The target is a bacterial chorismate mutase, an enzyme that converts chorismate to prephenate on the way to aromatic amino acids. Its site is mostly helical, mixing nonpolar patches with many lysines and a few acidic side chains.

Target sequence: MIDDLREKIDEIDDQIIPLLEERLKIAKEIKKFKKKGQIFDPKREDQILSKTESHYIKDIYKTIFKNSKKVQLDDL

The starting binder, an 81-residue miniprotein: NEEGEEEVSEDSAKLFLESFLEDVQELLEEAEALGSKKLIKKAKKLRKAVRKLVRKGSRKVSEHNKIYSRIFNIQEEINNQ

Co-folded model of the target and the binder:
Amino acid sequence: MIDDLREKIDEIDDQIIPLLEERLKIAKEIKKFKKKGQIFDPKREDQILSKTESHYIKDIYKTIFKNSKKVQLDDL
Amino acid sequence: NEEGEEEVSEDSAKLFLESFLEDVQELLEEAEALGSKKLIKKAKKLRKAVRKLVRKGSRKVSEHNKIYSRIFNIQEEINNQ
């Protein structure tokens, strides 16, 4: 039944959402140790992307990286 | 220095350059909203530079860092309007 599958997705999302929130919180804390204009670290992002062969996951990480850098630049 | 010889994987390079094109298109839209011919010209010139790196398939960290720095500088000019 589709409702059973949606319940399983809900359980997964309940795990993903808090992890993404914590990741964002840590990204904001890392800003404190970076100089202006040194927010982009391509070797670090390359290392993270190497953990998966999935273009689906890599595309999600593109958005994660972009927003993480944006928050580091916009945070007051 | 030999920093320009550092490279990222081909898959990462494609991802970074796609992300840069999206950022530059957003900068161009903001420049157009401000009505600033100077910023529009800068954003279009940067978009052309990024498109060149896409065609080359650039994996060089130095080239990617230069693009990011140019994006950052244009964003700062927009924010100071």

The binder meets the target with an N-terminal loop and its first and third helices. All structures and binding changes here are computed predictions, and none has been checked by experiment. Each trial modifies the running best, initially the starting design, and is compared with it. Replacements are always in the binder.

## Trial 1: positions 9 and 12

With alanine in place of Ser9 and proline in place of Ser12, the modelled interaction gets much weaker. Both serines hydrogen-bond to the target's Asp46. Neither new side chain has a hydroxyl, and proline may also distort the first helix. The variant cannot be placed reliably, so these explanations remain inferences.

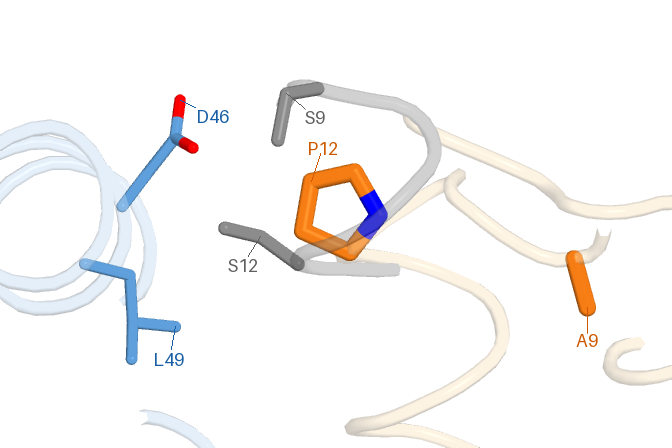
Pro12 and Ala9, overlaid on the earlier pose near target Asp46 and Leu49, with old side chains gray, new ones orange and target residues blue. Dashes in these pictures mark polar contacts in a single prediction; only those that persist from model to model count as bonds in the text.

## Trial 2: positions 11 and 15

Glutamate replaces Asp11, serine replaces Leu15, and the modelled interaction weakens sharply. Glu11 reaches further than aspartate, gaining a hydrogen bond to target His55 and a salt bridge to Lys58. However, Leu15 rested against the target's Leu49, Lys58 and Lys62, whereas serine only grazes Lys62. The binder's Phe16 also loses target Leu49. The polar gains probably cannot repay the lost nonpolar contact.

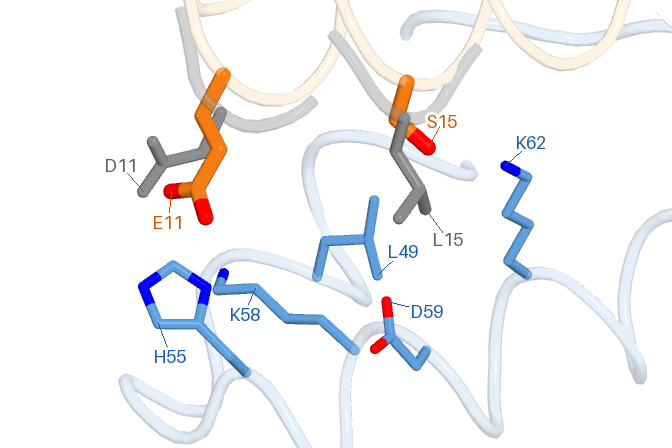
Ser15 and Glu11 with target Leu49, His55, Lys58 and Lys62.

## Trial 3: positions 8 and 16

Proline in place of Val8, with leucine in place of Phe16, makes the modelled interaction far weaker. Val8 lay against target Pro42 and Asp46, while Phe16 spanned Phe40, Pro42, Glu45 and Leu49. Leucine may underfill that space, or proline may bend the loop, but the variant's position is too uncertain to tell.

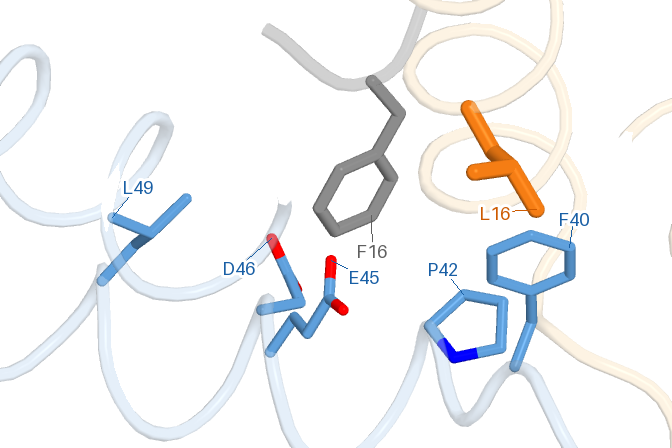
Leu16 with target Phe40, Pro42, Glu45 and Leu49.

## Trial 4: positions 15 and 68

Isoleucine goes in place of Leu15 and tryptophan in place of Tyr68. The modelled interaction gets stronger, and both are carried forward. Ile15 keeps leucine's partners. Trp68 retains the target's Ile39, Phe40 and Lys69 and extends to Leu73, while binder Ser19 gains a hydrogen bond to target Lys66. The larger ring plausibly covers more nonpolar surface, though neither replacement is tested alone.

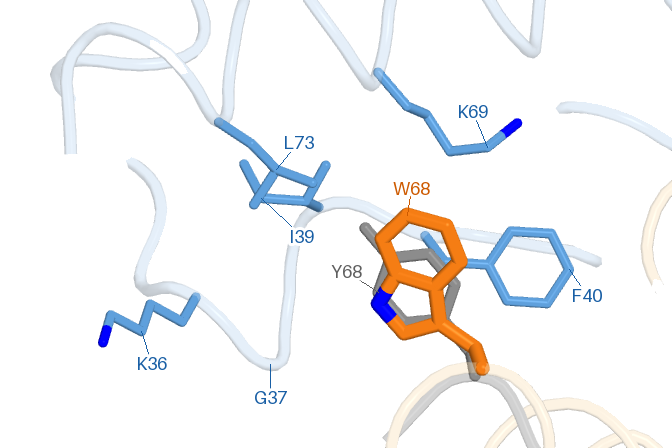
Trp68 with target Ile39, Phe40, Lys69 and Leu73.

## Trial 5: position 72

Valine in place of Phe72 strengthens the modelled interaction and joins the running best. Phenylalanine touched target Lys36 and Leu73; valine keeps only Lys36. Nearby, the binder's Trp68 gains a hydrogen bond to the backbone of target Lys36, and binder His64 meets target Phe40. Target Lys66 trades its bonds to binder Ser19 and Glu22 for a salt bridge to Glu26. A smaller neighbour may let the tryptophan settle better.

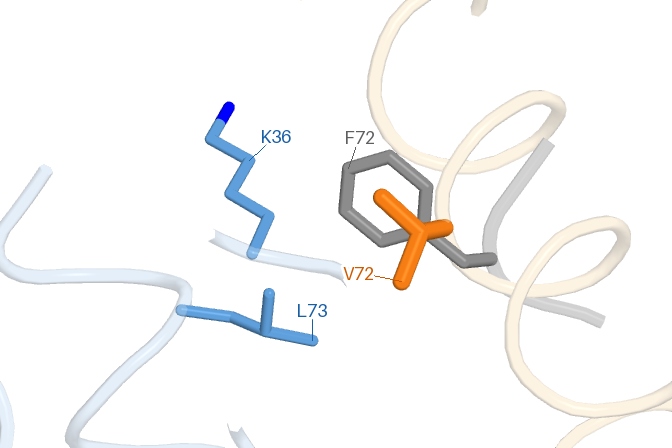
Val72 with target Lys36 and Leu73.

## Trial 6: positions 6 and 23

When alanines replace Glu6 and Asp23, the modelled interaction gets weaker. Position 6 only brushes target Lys43 either way, but Ala23 gives up a salt bridge to Lys66. Other links go too, including binder Glu7's backbone hydrogen bond to target Lys43. Removing negative charge probably suits this lysine-rich surface poorly.

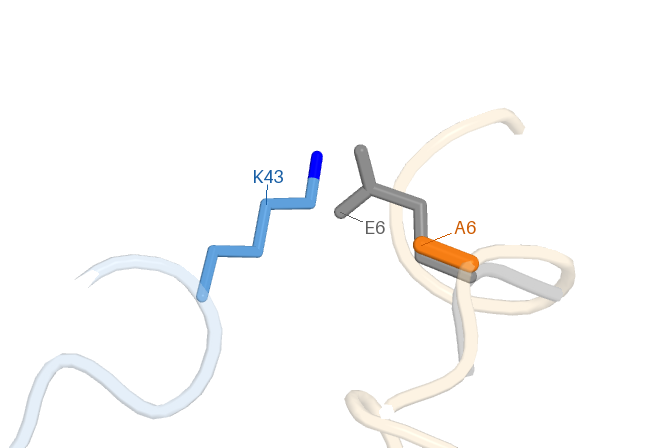
Ala6 beside target Lys43.

## Trial 7: position 20

With methionine in place of Phe20, the modelled interaction is essentially unchanged, and phenylalanine stays. Both side chains lie against target Phe40, suggesting that this contact does not require a ring. Elsewhere, binder Asp11 gains a salt bridge to target Lys58, while binder His64 leaves target Phe40.

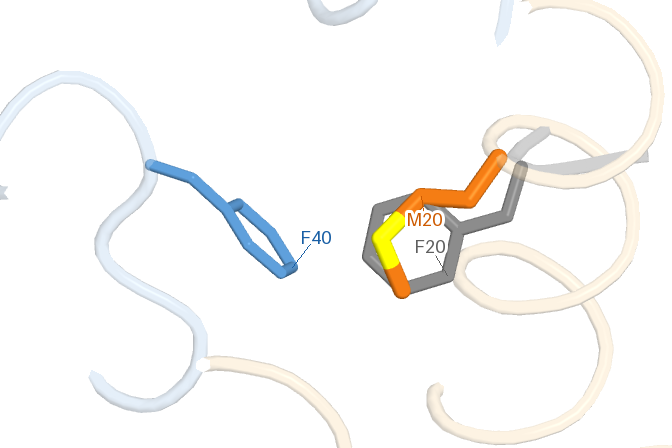
Met20 beside target Phe40.

## Trial 8: positions 8 and 22

Phenylalanine replaces Val8 and serine replaces Glu22, leaving the modelled interaction much weaker. The ring could crowd valine's place by target Pro42 and Asp46, and serine cannot reproduce glutamate's salt bridge to Lys62. No dependable bound arrangement emerges, so the cause stays open.

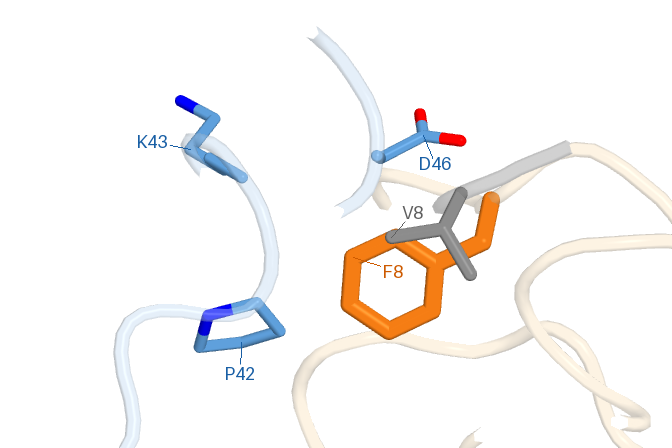
Phe8 with target Pro42, Lys43 and Asp46.

## Trial 9: positions 6 and 18

Lysine in place of Glu6 and arginine in place of Glu18 weaken the modelled interaction. Lys6 loses glutamate's faint contact with target Lys43. Position 18 switches its salt bridge from the target's Lys62 to Asp59. Despite that new partner, reversing both charges is probably unfavorable near so many lysines.

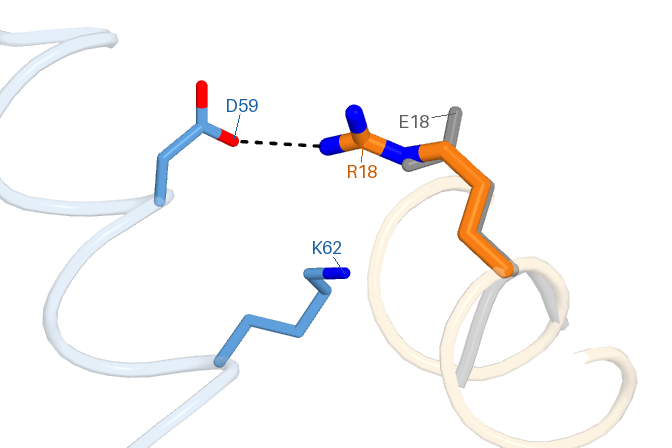
Arg18 with target Asp59 and Lys62.

## Trial 10: positions 15 and 18

Lysine goes in place of Ile15 and glutamine in place of Glu18, and the modelled interaction becomes far weaker. Lys15 still touches target Lys58 and pairs with Asp59, but abandons Leu49 and Lys62. Neutral Gln18 loses the salt bridge to target Lys62. As with serine at 15, binder Phe16 also loses target Leu49, suggesting that a nonpolar residue at 15 supports its neighbour.

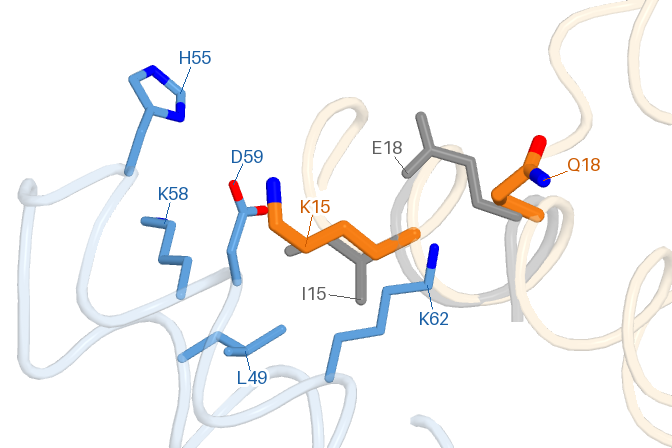
Lys15 and Gln18 with target Leu49, Lys58, Asp59 and Lys62.

## Trial 11: positions 8 and 76

With leucines in place of Val8 and Glu76, the modelled interaction gets weaker. Leu8 adds target Lys43 to valine's contacts, but Leu76 loses the salt bridge to Lys36 and finds no lasting partner. Binder Ile15, Val61 and His64 also lose contact with target Leu49, Pro42 and Phe40, respectively. The missing charge, a shifted fit, or both could be responsible.

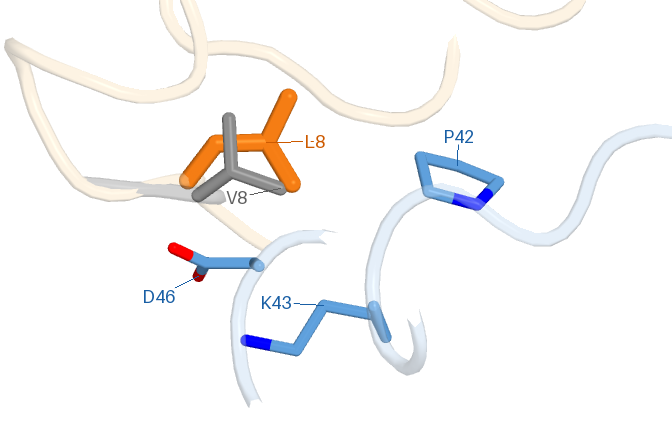
Leu8 with target Pro42, Lys43 and Asp46.

## Trial 12: positions 8 and 61

Asparagine in place of Val8, together with tryptophan in place of Val61, greatly weakens the modelled interaction. Polar Asn8 only skims target Pro42 and Asp46, which valine rested against. Trp61 keeps target Pro42 and Lys43, its bulk reaching nothing new. Binder Glu7 loses its backbone hydrogen bond to target Lys43, so the loop may be sitting less snugly.

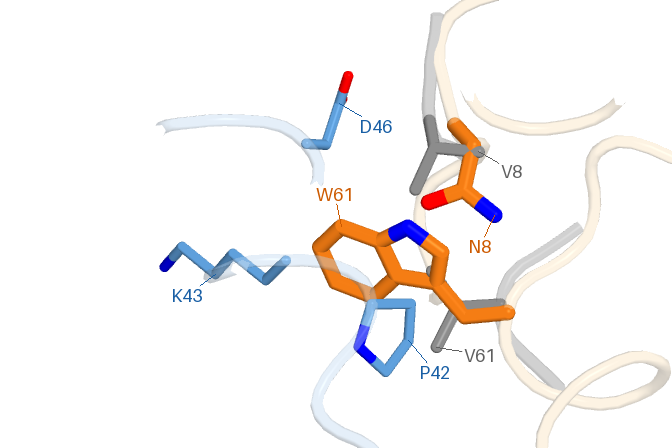
Trp61 and Asn8 with target Pro42, Lys43 and Asp46.

## Trial 13: positions 16 and 61

Aspartate replaces Phe16 and alanine replaces Val61; the modelled interaction gets much weaker. Asp16 retains only target Phe40 from the ring's contacts and brings negative charge close to Glu45. Ala61 loses target Lys43 and hardly reaches Pro42, while binder Ser12 loses its hydrogen bond to target Asp46. Salt bridges gained by binder Asp11 and Glu22 apparently cannot offset the lost packing and likely repulsion.

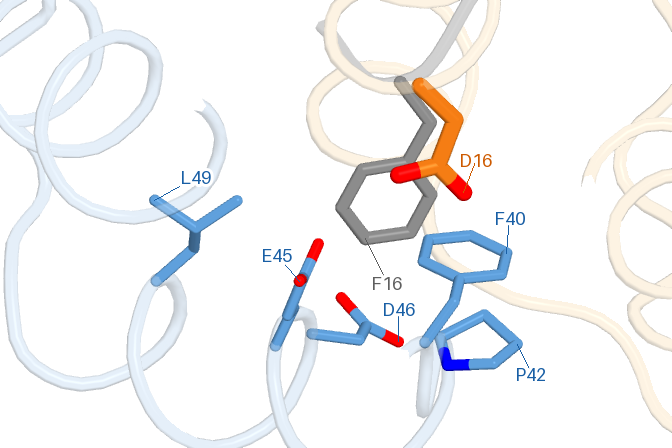
Asp16 with target Phe40, Pro42, Glu45 and Leu49.

## Trial 14: positions 19 and 65

Threonine in place of Ser19 and leucine in place of Asn65 make the modelled interaction stronger, and both enter the running best. Position 19 shifts its contact from target Lys62 to Lys66, and binder Glu22 regains its salt bridge to that lysine. Leu65 meets target Pro42 as asparagine did, though binder His64 leaves target Phe40. Leucine plausibly suits the proline ring, and threonine's methyl the lysine's hydrocarbon stem, but their contributions cannot be separated.

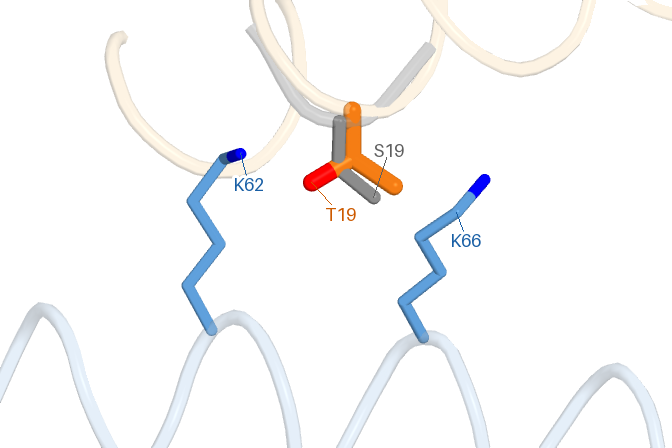
Thr19 with target Lys62 and Lys66.

## Trial 15: positions 65 and 76

With phenylalanine in place of Leu65 and tyrosine in place of Glu76, the modelled interaction weakens greatly. Phe65 lies against target Gly37 instead of Pro42, and Tyr76 forfeits the salt bridge to Lys36. Binder Val72 gains target Leu73, but Trp68 loses both target Lys69 and its hydrogen bond to the Lys36 backbone. The added bulk may unsettle the binder's third helix.

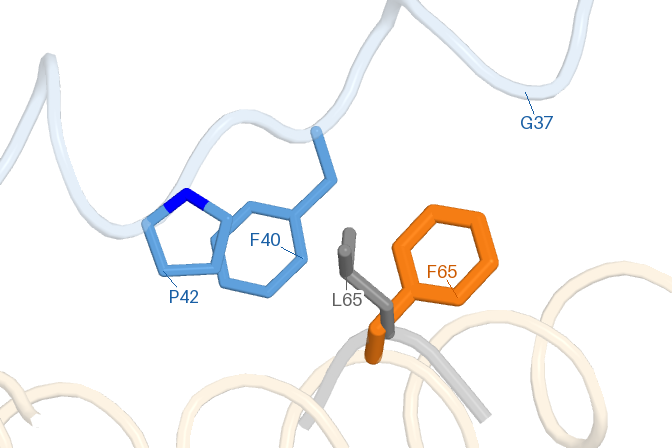
Phe65 with target Gly37, Phe40 and Pro42.

## Trial 16: position 19

Glutamate in place of Thr19 makes the modelled interaction much weaker. It touches target Lys66, as threonine did, without forming a salt bridge, while binder Asp11 and Ile15 lose target Lys58. The longer, charged side chain may displace the first helix. Nearby lysines do not guarantee that an acid will help.

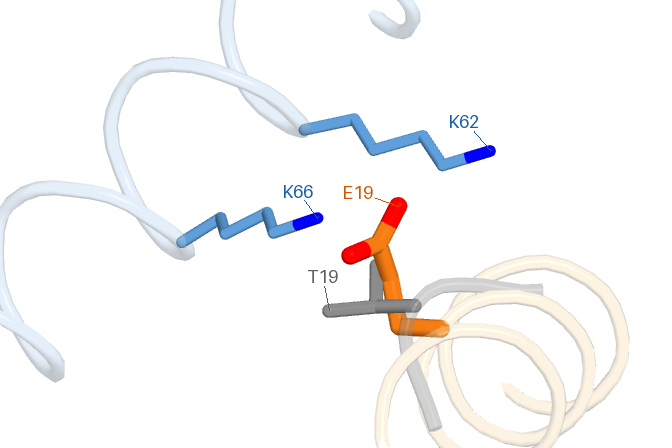
Glu19 with target Lys62 and Lys66.

## Trial 17: position 7

Arginine in place of Glu7 leaves the modelled interaction about the same and is not kept. The backbone hydrogen bond to target Lys43 gives way to a glancing contact with Asp46, and binder Glu22 loses its salt bridge to target Lys66. The contacts do not explain why these losses cost so little.

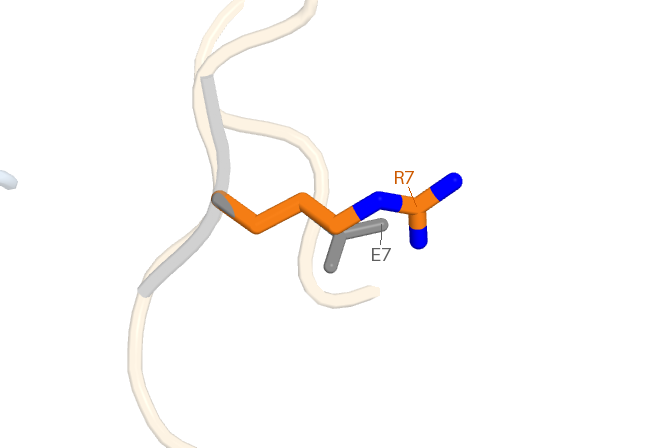
Arg7, with no target residue near enough to be drawn.

## What the predictions favor

The best design overall comes from trial 14 and carries Ile15, Thr19, Leu65, Trp68 and Val72. Its modelled interaction is far stronger than the starting design's, and its interface is predicted with confidence.

Final sequence: NEEGEEEVSEDSAKIFLETFLEDVQELLEEAEALGSKKLIKKAKKLRKAVRKLVRKGSRKVSEHLKIWSRIVNIQEEINNQ

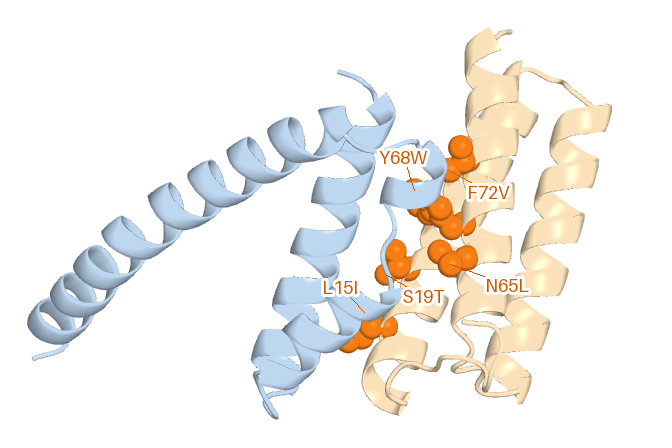
The final complex, with the target pale blue, the binder pale orange and side chains that differ from the start as orange spheres.

The predictions favor a closely fitted nonpolar centre. Binder Phe16 spans the target's Phe40, Pro42 and Leu49, with a branched nonpolar residue at 15 beside it and phenylalanine or methionine at 20. Valines at 8 and 61 and leucine at 65 surround target Pro42. Tryptophan at 68 covers the patch around target Ile39 and Leu73, and does best with a small neighbour at 72.

Around this centre, the favored design keeps serines at 9 and 12 for target Asp46 and a compact threonine at 19. Acidic residues at 22, 23 and 26 face the target's Lys62 and Lys66, and one at 76 pairs with Lys36.

The models argue against polar or charged residues at 15 and 16, glutamate at 19, aromatic bulk at 8, 61 or 65, prolines at 8 or 12, and removing the acids at 18, 22, 23 or 76. Of these warnings, only the one at 19 rests on a single replacement; the others are inferred from pairs.